A tyrosine on a surface loop was the landmark of this site. Several parts of the binder, a nanobody, converged on it in the starting model. The target was the beta-hydroxyacyl-ACP dehydratase of Planctomycetes bacterium DG_23, a member of an enzyme family that works in fatty-acid synthesis. None of these proteins was made or assayed; the structures and the effects on binding are all computed.

Target sequence: MRFNLIDRITDIEKGSRITAIKGLSLAEEYLADHFPDNPVMPGVLMLEALVQAGAYLVRASKDFSPSVVIMTEARNVKYGHFIAPGDQLQIEVTLLNLEGDKARCRGRGILSGQTVVSAGFVLSLISLEDKNPFYRKNDQAIREAAKENFILLGGQKLLEGSEP

Starting binder: EVQLVESGGGLVQPGGSLRLSCTTSTSIKKPLLGGWYRQAPGKQRELVASIFSRRLKLYADSMKGRFTISRDNARNTVFLEMNNLTTEDTAVYYCNALVMAKGSLFKTYWGQGTQVTVSS

Co-folded model of the target and the binder:
């Protein structure tokens, strides 16, 4: 994905759940391509927002040790309402199971108290070096970039502030 | 089936420039990772540059500032711009791509290689 869809992480509990927000703006390139006269966020991008939030939860739950984190399955994807410019999508993802190289997640997006997107999905954790030894430095770069983005989105401060 | 087609190699004088191109032969999904590697005679194949996204590129230390990797998704092409070449850059250059195959499997593909020769 060329776009970071998450604007801010609002809460996180390692091994359990994450919440985040995505504001929709008129300047976003995908709106101009999808519905130029009446721009709405496409359903596939709403799902991607859930997946990105889930990936941050998984990464934080494994102390940012994973390299590539990518959705490999999606199930029961449901869309309720279109999201328009000016709207703010509230994202909630729950980690149901994290074993080995797979994480099972359930996510939903909420607008004004109403669920407008929901899905179950599986995130696969992939070591590129395991596929080809030439990729070891790529793994390192991906891990570092993911941690930097998590910090920029406010996630690290939430982890530190949640300790009694 | 994915095939990688390389072009742009050849003979160049020291201080010169070349642009290598690597085009995927099919309209399959965009590669997860694209890259250029090289192998000089008697040496091991080594990373030159790789691209994960426009904002996440990796270069071998000796290539920083001289080489630029980029990707044109519309043409399924990965480019390597090589500037200020020296004789130590003489090698066969191989294109590499990591592609998600059917069933969420990842496969690595290599090109045939293109010769770059830097000589007076």
């Amino acid at each position: 994905m060329r776009f970071n869809l998450i604007d801010r992480i609002t809460d996180i509990e390692k091994g359990s759940r994450i919440t985040a927000i995505k504001g929709l703006s008129l300047a976003e390139e995908y709106l101009a391509d999808h519905f130029p006269d009446n721009p709405v966020m496409p359903g596939v991008l709403m799902l991607e927002a859930l997946v990105q939030a889930g990936a941050y939860l998984v990464r934080a739950s494994k102390d940012f040790s994973p390299s590539v984190v990518i959705m490999t399955e999606a199930r029961n994807v449901k869309y309720g309402h279109f999201i328009a410019p000016g709207d703010q999508l509230q994202i909630e993802v729950t980690l149901l199971n994290l074993e080995g190289d797979k994480a099972r997640c359930r996510g939903r997006g909420i607008l004004s108290g109403q669920t407008v997107v929901s899905a179950g999905f599986v995130l696969s954790l992939i070591s590129l070096e395991d596929k080809n030894p030439f990729y070891r430095k790529n793994d390192q770069a991906i891990r570092e970039a993911a941690k930097e983005n998590f910090i920029l989105l406010g996630g690290q401060k939430l982890l530190e502030g949640s300790e009694p | 089936e994915v095939q990688l087609v390389e072009s742009g190699g050849g003979l160049v004088q020291p201080g010169g420039s070349l642009r290598l191109s690597c085009t995927t032969s099919t309209s399959i999904k965009k590669p997860l990772l694209g890259g250029w590697y090289r192998q000089a005679p008697g040496k091991q194949r080594e990373l030159v540059a790789s691209i994960f996204s426009r904002r996440l590129k990796l270069y071998a230390d000796s290539m920083k500032g001289r080489f630029t990797i980029s990707r044109d998704n519309a043409r399924n092409t990965v480019f390597l711009e090589m500037n200020n070449l020296t004789t130590e850059d003489t090698a066969v250059y191989y294109c590499n791509a990591l592609v998600m195959a059917k069933g969420s499997l990842f496969k690595t593909y290599w090109g045939q290689g293109t010769q770059v020769t830097v000589s007076s």

Both chains are numbered sequentially as shown. The landmark is the target's Y135. In the starting model, the binder's L33, N96, L98 and T108 all met it. Beside it, a target helix offered N138, A141, I142 and A145 to the binder's CDR2, where F52, L56 and L58 lay. Strand residues V68, I70 and I126 gave a second greasy surface, touched by F52 and by F106 of CDR3. The starting binder was the first parent sequence.

### Variant 1: L58→Q + A97→I

What happened to predicted binding with L58→Q + A97→I was that it went down, and far. In the parent sequence, L58 in CDR2 lay against the target's K137 and N138, while A97 in CDR3 only grazed Y135. Neither new side chain could be placed reliably. Long, polar glutamine may have suited leucine's place poorly, but the two mutations were not separated. The parent sequence stayed.

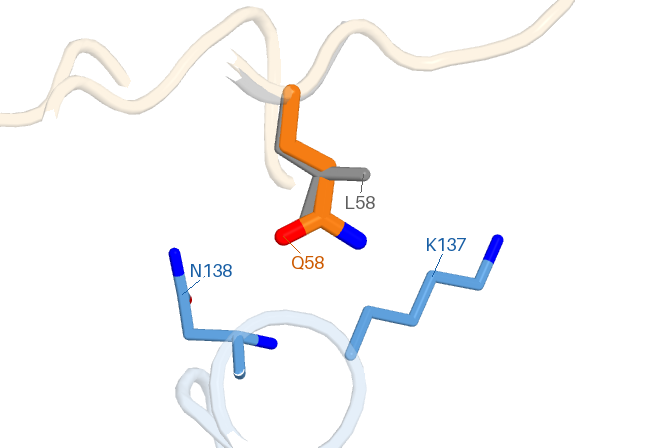
L58→Q near target residues K137 and N138, laid onto the earlier design's pose, with the old side chain gray, the new one orange and the target's residues blue. Only one of the repeated predictions is pictured each time, with dashes for its possible hydrogen bonds; the description keeps to bonds found in a majority of the models.

### Variant 2: R54→D + T108→E

The R54→D + T108→E variant was predicted to be a stronger binder than the parent sequence. T108 in CDR3 had hydrogen-bonded to the target's Y135; E108 kept that bond, added one to N132 and lay against Y135. Position 54 in CDR2 had no lasting contact before or after, though neighboring R55 now met F3. Glutamate's longer, charged side chain probably helped by reaching N132. This variant became the parent sequence.

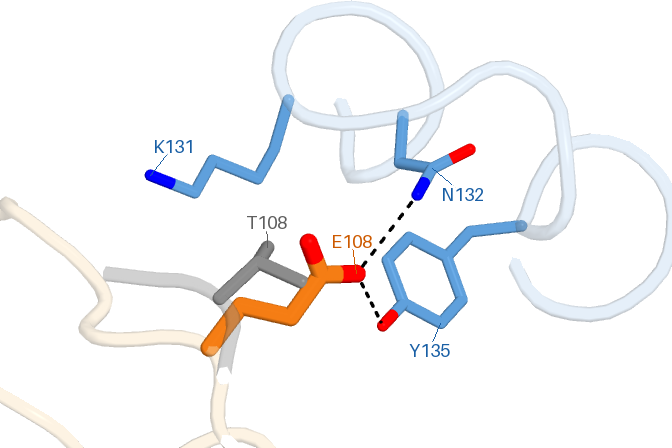
T108→E near target residues K131, N132 and Y135.

### Variant 3: L33→F + S104→Q

If L33→F + S104→Q was applied to the binder, binding was predicted to go down sharply. L33 in CDR1 had touched the target's Y135 and N138; F33 kept Y135 but exchanged N138 for L128. In CDR3, S104 had hydrogen-bonded to S124 and rested on I126, and Q104 held neither. The larger phenylalanine ring may have fitted poorly beside Y135, though the pairing leaves this open. The parent sequence was kept.

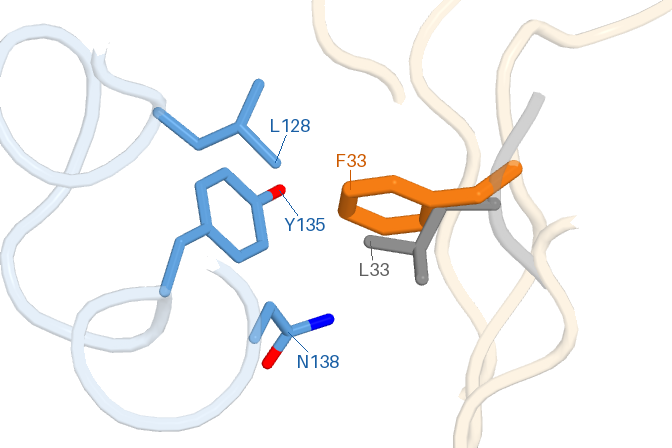
L33→F near target residues L128, Y135 and N138.

### Variant 4: F52→Y + L58→K

F52→Y + L58→K in the binder: likely a far poorer binder than the parent sequence. F52 had sat against the target's V68 and I142, and L58 against K137 and N138, all from CDR2. The model gave no trustworthy position for either replacement. One plausible reason is charge, since K58 would have brought a positive side chain close to K137. The parent sequence did not change.

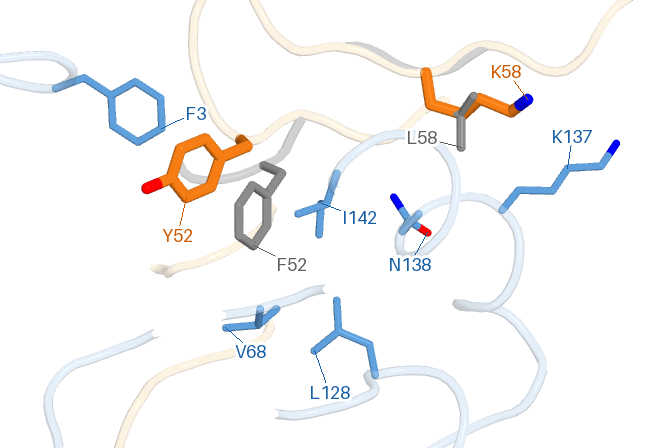
F52→Y and L58→K near target residues F3, V68, L128, K137, N138 and I142, laid onto the earlier design's pose.

### Variant 5: L33→I + S104→V

With L33→I + S104→V, this binder was predicted to grip the target about the same. I33 kept both of leucine's neighbors on the target, Y135 and N138. V104 gave up the hydrogen bond to S124 but still lay on I126. Isoleucine is close to leucine in size and greasiness, which probably explains why CDR1 lost nothing. With no gain, the parent sequence remained in place.

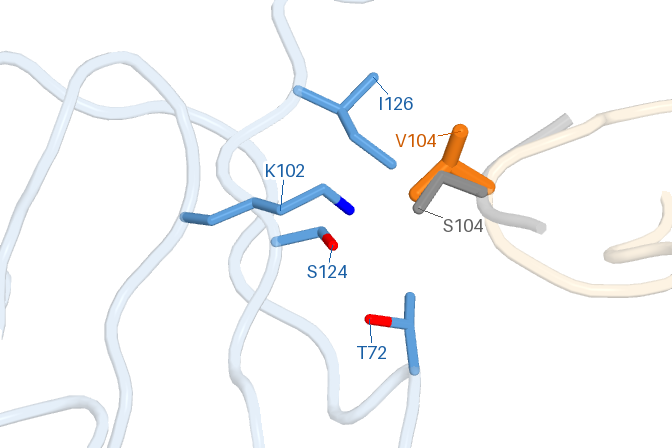
S104→V near target residues T72, K102, S124 and I126.

### Variant 6: F52→Y + L56→K

What happened to predicted binding with F52→Y + L56→K was that it dropped a long way. L56 in CDR2 had nestled against the target's A141, I142 and A145, next to F52 on V68 and I142. Both new side chains were left without a dependable placement. A charged lysine probably paid a price for facing this nonpolar stretch of helix; the share due to F52→Y is unknown. The parent sequence stood.

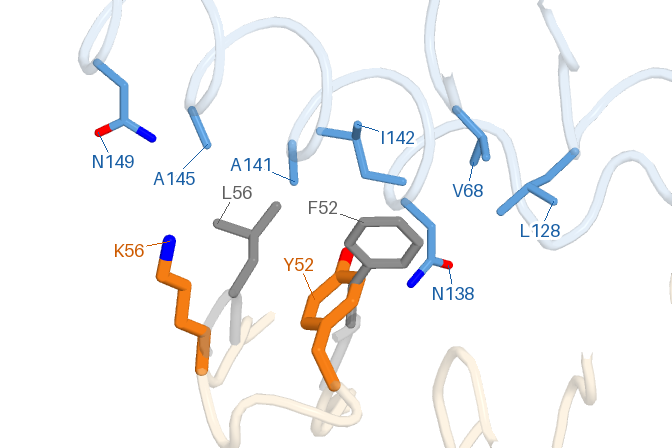
F52→Y and L56→K near target residues V68, L128, N138, A141, I142, A145 and N149.

### Variant 7: L56→W + N96→H

The L56→W + N96→H variant was predicted to be a much weaker binder than the parent sequence. L56 had covered the target's A141, I142 and A145, and N96 in CDR3 had hydrogen-bonded to Y135. The model could not settle where W56 or H96 would go. Tryptophan is greasy but much bulkier than leucine, so size may have been the trouble at 56. The earlier parent sequence carried on.

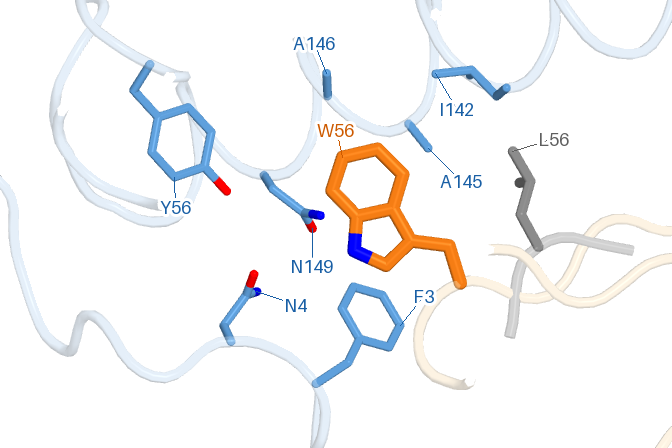
L56→W near target residues F3, N4, Y56, I142, A145, A146 and N149.

### Variant 8: L58→T + L98→I

If L58→T + L98→I was applied to the binder, binding was predicted to stay flat. T58 left the target's K137 and N138 for A141, while I98 in CDR3 still met Y135. Framework residues filled in: Y37 reached Y135 and hydrogen-bonded to N138, and L47 touched K137. Those new contacts may have offset what the smaller threonine gave up. The parent sequence was retained.

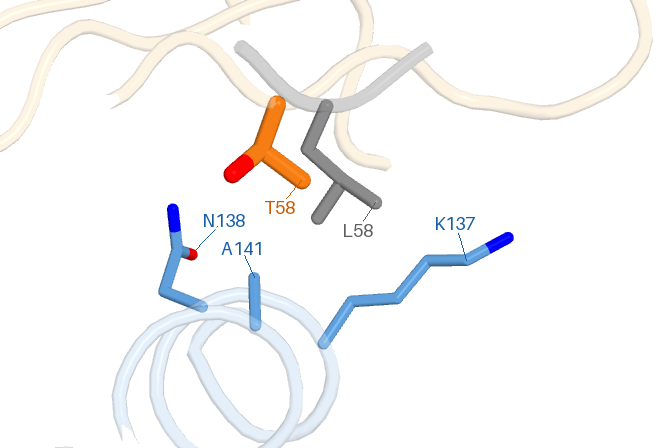
L58→T near target residues K137, N138 and A141.

### Variant 9: L98→Y + F106→R

L98→Y + F106→R in the binder: likely a far poorer binder than the parent sequence. L98 had rested on the target's Y135. F106, also in CDR3, had lain on I126 while its backbone hydrogen-bonded to K131. Neither replacement settled into a believable position. Arginine's positive charge probably suited neither greasy I126 nor positive K131, though L98→Y may have contributed. The parent sequence was left as it was.

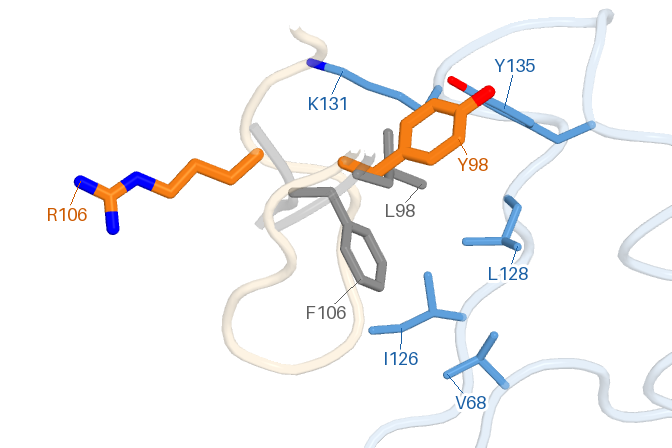
L98→Y and F106→R near target residues V68, I126, L128, K131 and Y135, laid onto the earlier design's pose.

### Variant 10: L98→M + E108→S

With L98→M + E108→S, this binder was predicted to grip the target much worse. L98 had touched the target's Y135, and E108 had hydrogen-bonded to both N132 and Y135. Confidence in the placement of M98 and S108 was lost. Serine is shorter than glutamate and uncharged, so it probably could not replace those contacts; the effect of methionine was not isolated. The parent sequence held.

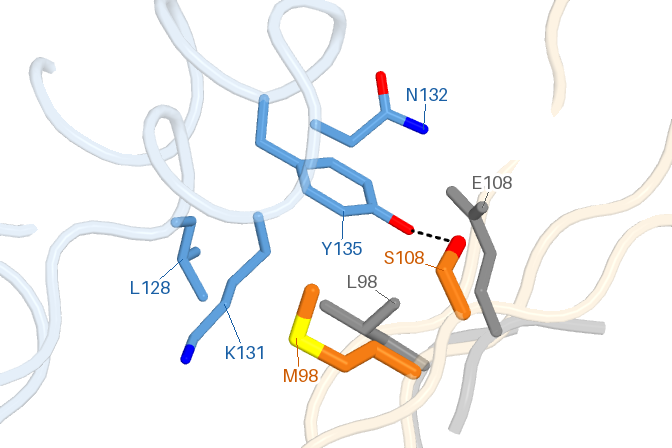
L98→M and E108→S near target residues L128, K131, N132 and Y135.

### Variant 11: R55→G + F106→L

What happened to predicted binding with R55→G + F106→L was that it went up by a large margin. L106 kept the target's I126 and the backbone hydrogen bond to K131, and added contact with L128 and K131's side. R55 had met F3; G55 merely brushed R2. Nearby, D54 formed a salt bridge with R2 and a backbone-to-backbone hydrogen bond with F3, and L56 also reached R2. M100 lost I70. The new attraction between D54 and R2 probably helped, but neither mutation can take sole credit. This variant became the parent sequence.

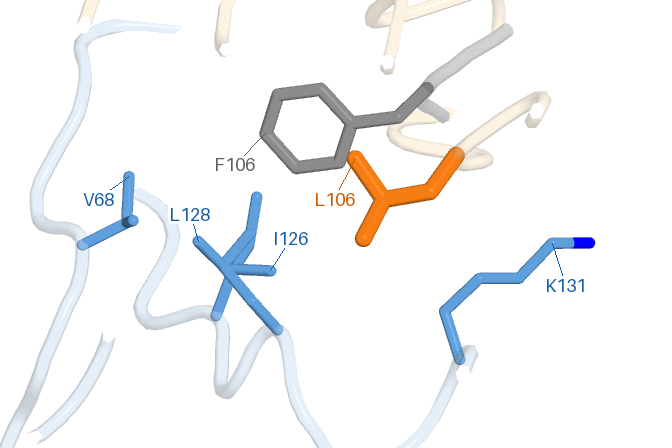
F106→L near target residues V68, I126, L128 and K131.

### Variant 12: F52→I + L58→V

The F52→I + L58→V variant was predicted to be a weaker binder than the parent sequence. I52 kept the target's I142 but lost V68; V58 swapped K137 and N138 for A141 and I142. The whole pose shifted. L33 left Y135 and N138, and D54 lost its salt bridge with R2, while L32 gained I70 and Y37 and L47 gained N138. Isoleucine, smaller than phenylalanine, may have filled the space less well. The parent sequence stayed in use.

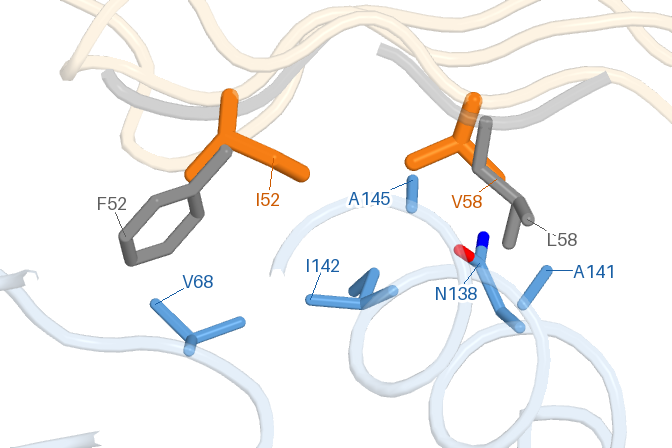
F52→I and L58→V near target residues V68, N138, A141, I142 and A145, with the old binder laid onto the new pose.

### Variant 13: K30→R + S104→A

If K30→R + S104→A was applied to the binder, binding was predicted to hold level. Position 30 in CDR1 had no lasting contact with the target in either form, and its positive charge was preserved. S104 had hydrogen-bonded to the target's S124; A104 lay on I126 instead. That greasy contact may have made up for the lost bond. The parent sequence was not replaced.

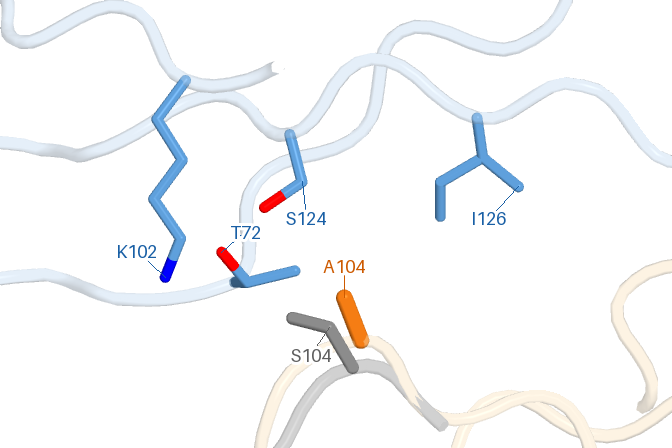
S104→A near target residues T72, K102, S124 and I126.

### Variant 14: D54→Q + S104→Y

D54→Q + S104→Y in the binder: likely a poorer binder than the parent sequence. Q54 kept only faint contact with the target's M1, R2, F3 and E48, losing both the salt bridge to R2 and the backbone bond to F3. L56 also let go of R2. Y104 gave up S124 but touched T72 and hydrogen-bonded to its backbone. Uncharged glutamine cannot form a salt bridge, a probable part of the loss. The parent sequence persisted.

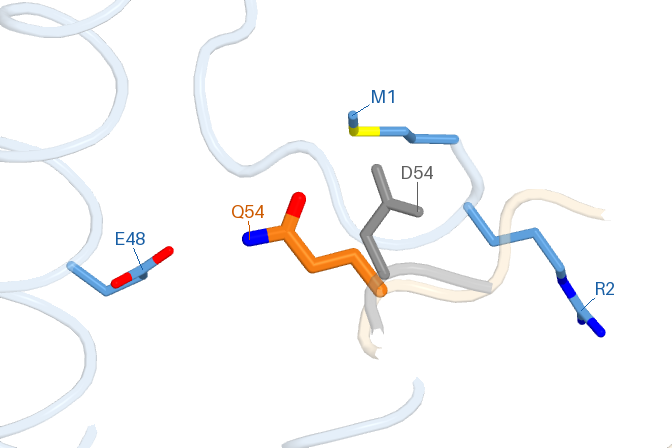
D54→Q near target residues M1, R2 and E48.

### Variant 15: D54→E + L106→W

With D54→E + L106→W, this binder was predicted to grip the target worse. E54 kept the salt bridge with the target's R2 but not the backbone bond to F3. W106 kept L128, K131 and the backbone hydrogen bond to K131, trading I126 for Y135. E108 lost its bond to N132. Tryptophan's bulk may have disturbed this part of CDR3, although D54→E could also have mattered. The parent sequence was unchanged.

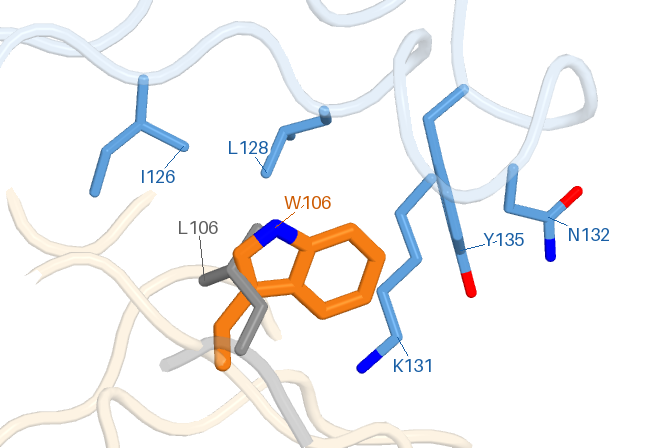
L106→W near target residues I126, L128, K131, N132 and Y135.

### Variant 16: L32→K + S104→N

What happened to predicted binding with L32→K + S104→N was that it fell steeply. L32 in CDR1 had rested on the target's V68; K32 made only slight contact with I70. N104 lost the hydrogen bond to S124, keeping faint contact with T72, K102 and S124. D54 also lost its salt bridge with R2. A charged lysine probably fitted badly beside greasy V68 and I70. The parent sequence was kept once more.

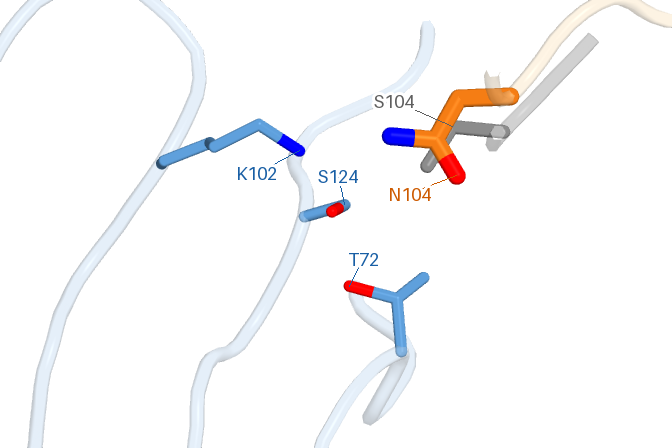
S104→N near target residues T72, K102 and S124.

### The final design

The best design was the parent sequence from variant 11, carrying R54→D, R55→G, F106→L and T108→E. It was predicted to bind far better than the starting binder, with moderate confidence in its modeled interface.

Final binder: EVQLVESGGGLVQPGGSLRLSCTTSTSIKKPLLGGWYRQAPGKQRELVASIFSDGLKLYADSMKGRFTISRDNARNTVFLEMNNLTTEDTAVYYCNALVMAKGSLLKEYWGQGTQVTVSS

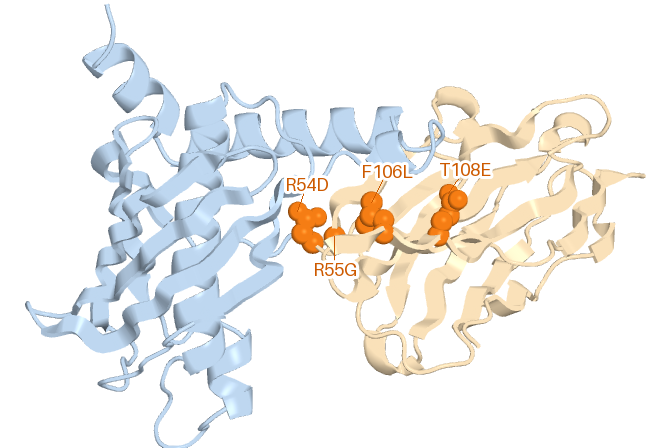
The whole final complex, with the target pale blue, the binder pale orange and the side chains that differ from the start shown as orange spheres.

### What this target wants from a binder

The predictions favored a greasy CDR2 against the target's helix: F52 on V68 and I142, and L56 on A141, I142 and A145. Every replacement tried at these two positions accompanied a loss, though always alongside another mutation. Position 58 was more forgiving: threonine was tolerated in one pairing, while glutamine, lysine and valine appeared in losing ones.

Around Y135, the predictions favored leucine or isoleucine at 33 and 98, and glutamate at 108, where it also reached N132. N96 supplied another hydrogen bond to Y135; its only replacement, histidine, came with a damaging partner. At 106, leucine looked best suited to I126 and L128, while arginine and tryptophan fell in losing pairs. At 32, a greasy side chain looked safer than lysine.

Near R2, the predictions favored aspartate at 54, with glycine beside it at 55, though glycine's own effect was never isolated. Position 104 accepted serine, valine or alanine, so its hydrogen bond to S124 seemed dispensable; glutamine, asparagine and tyrosine appeared only in losing pairs. Overall, the predictions advise against placing charge on the greasy surfaces or forcing bulk into positions 56 and 106.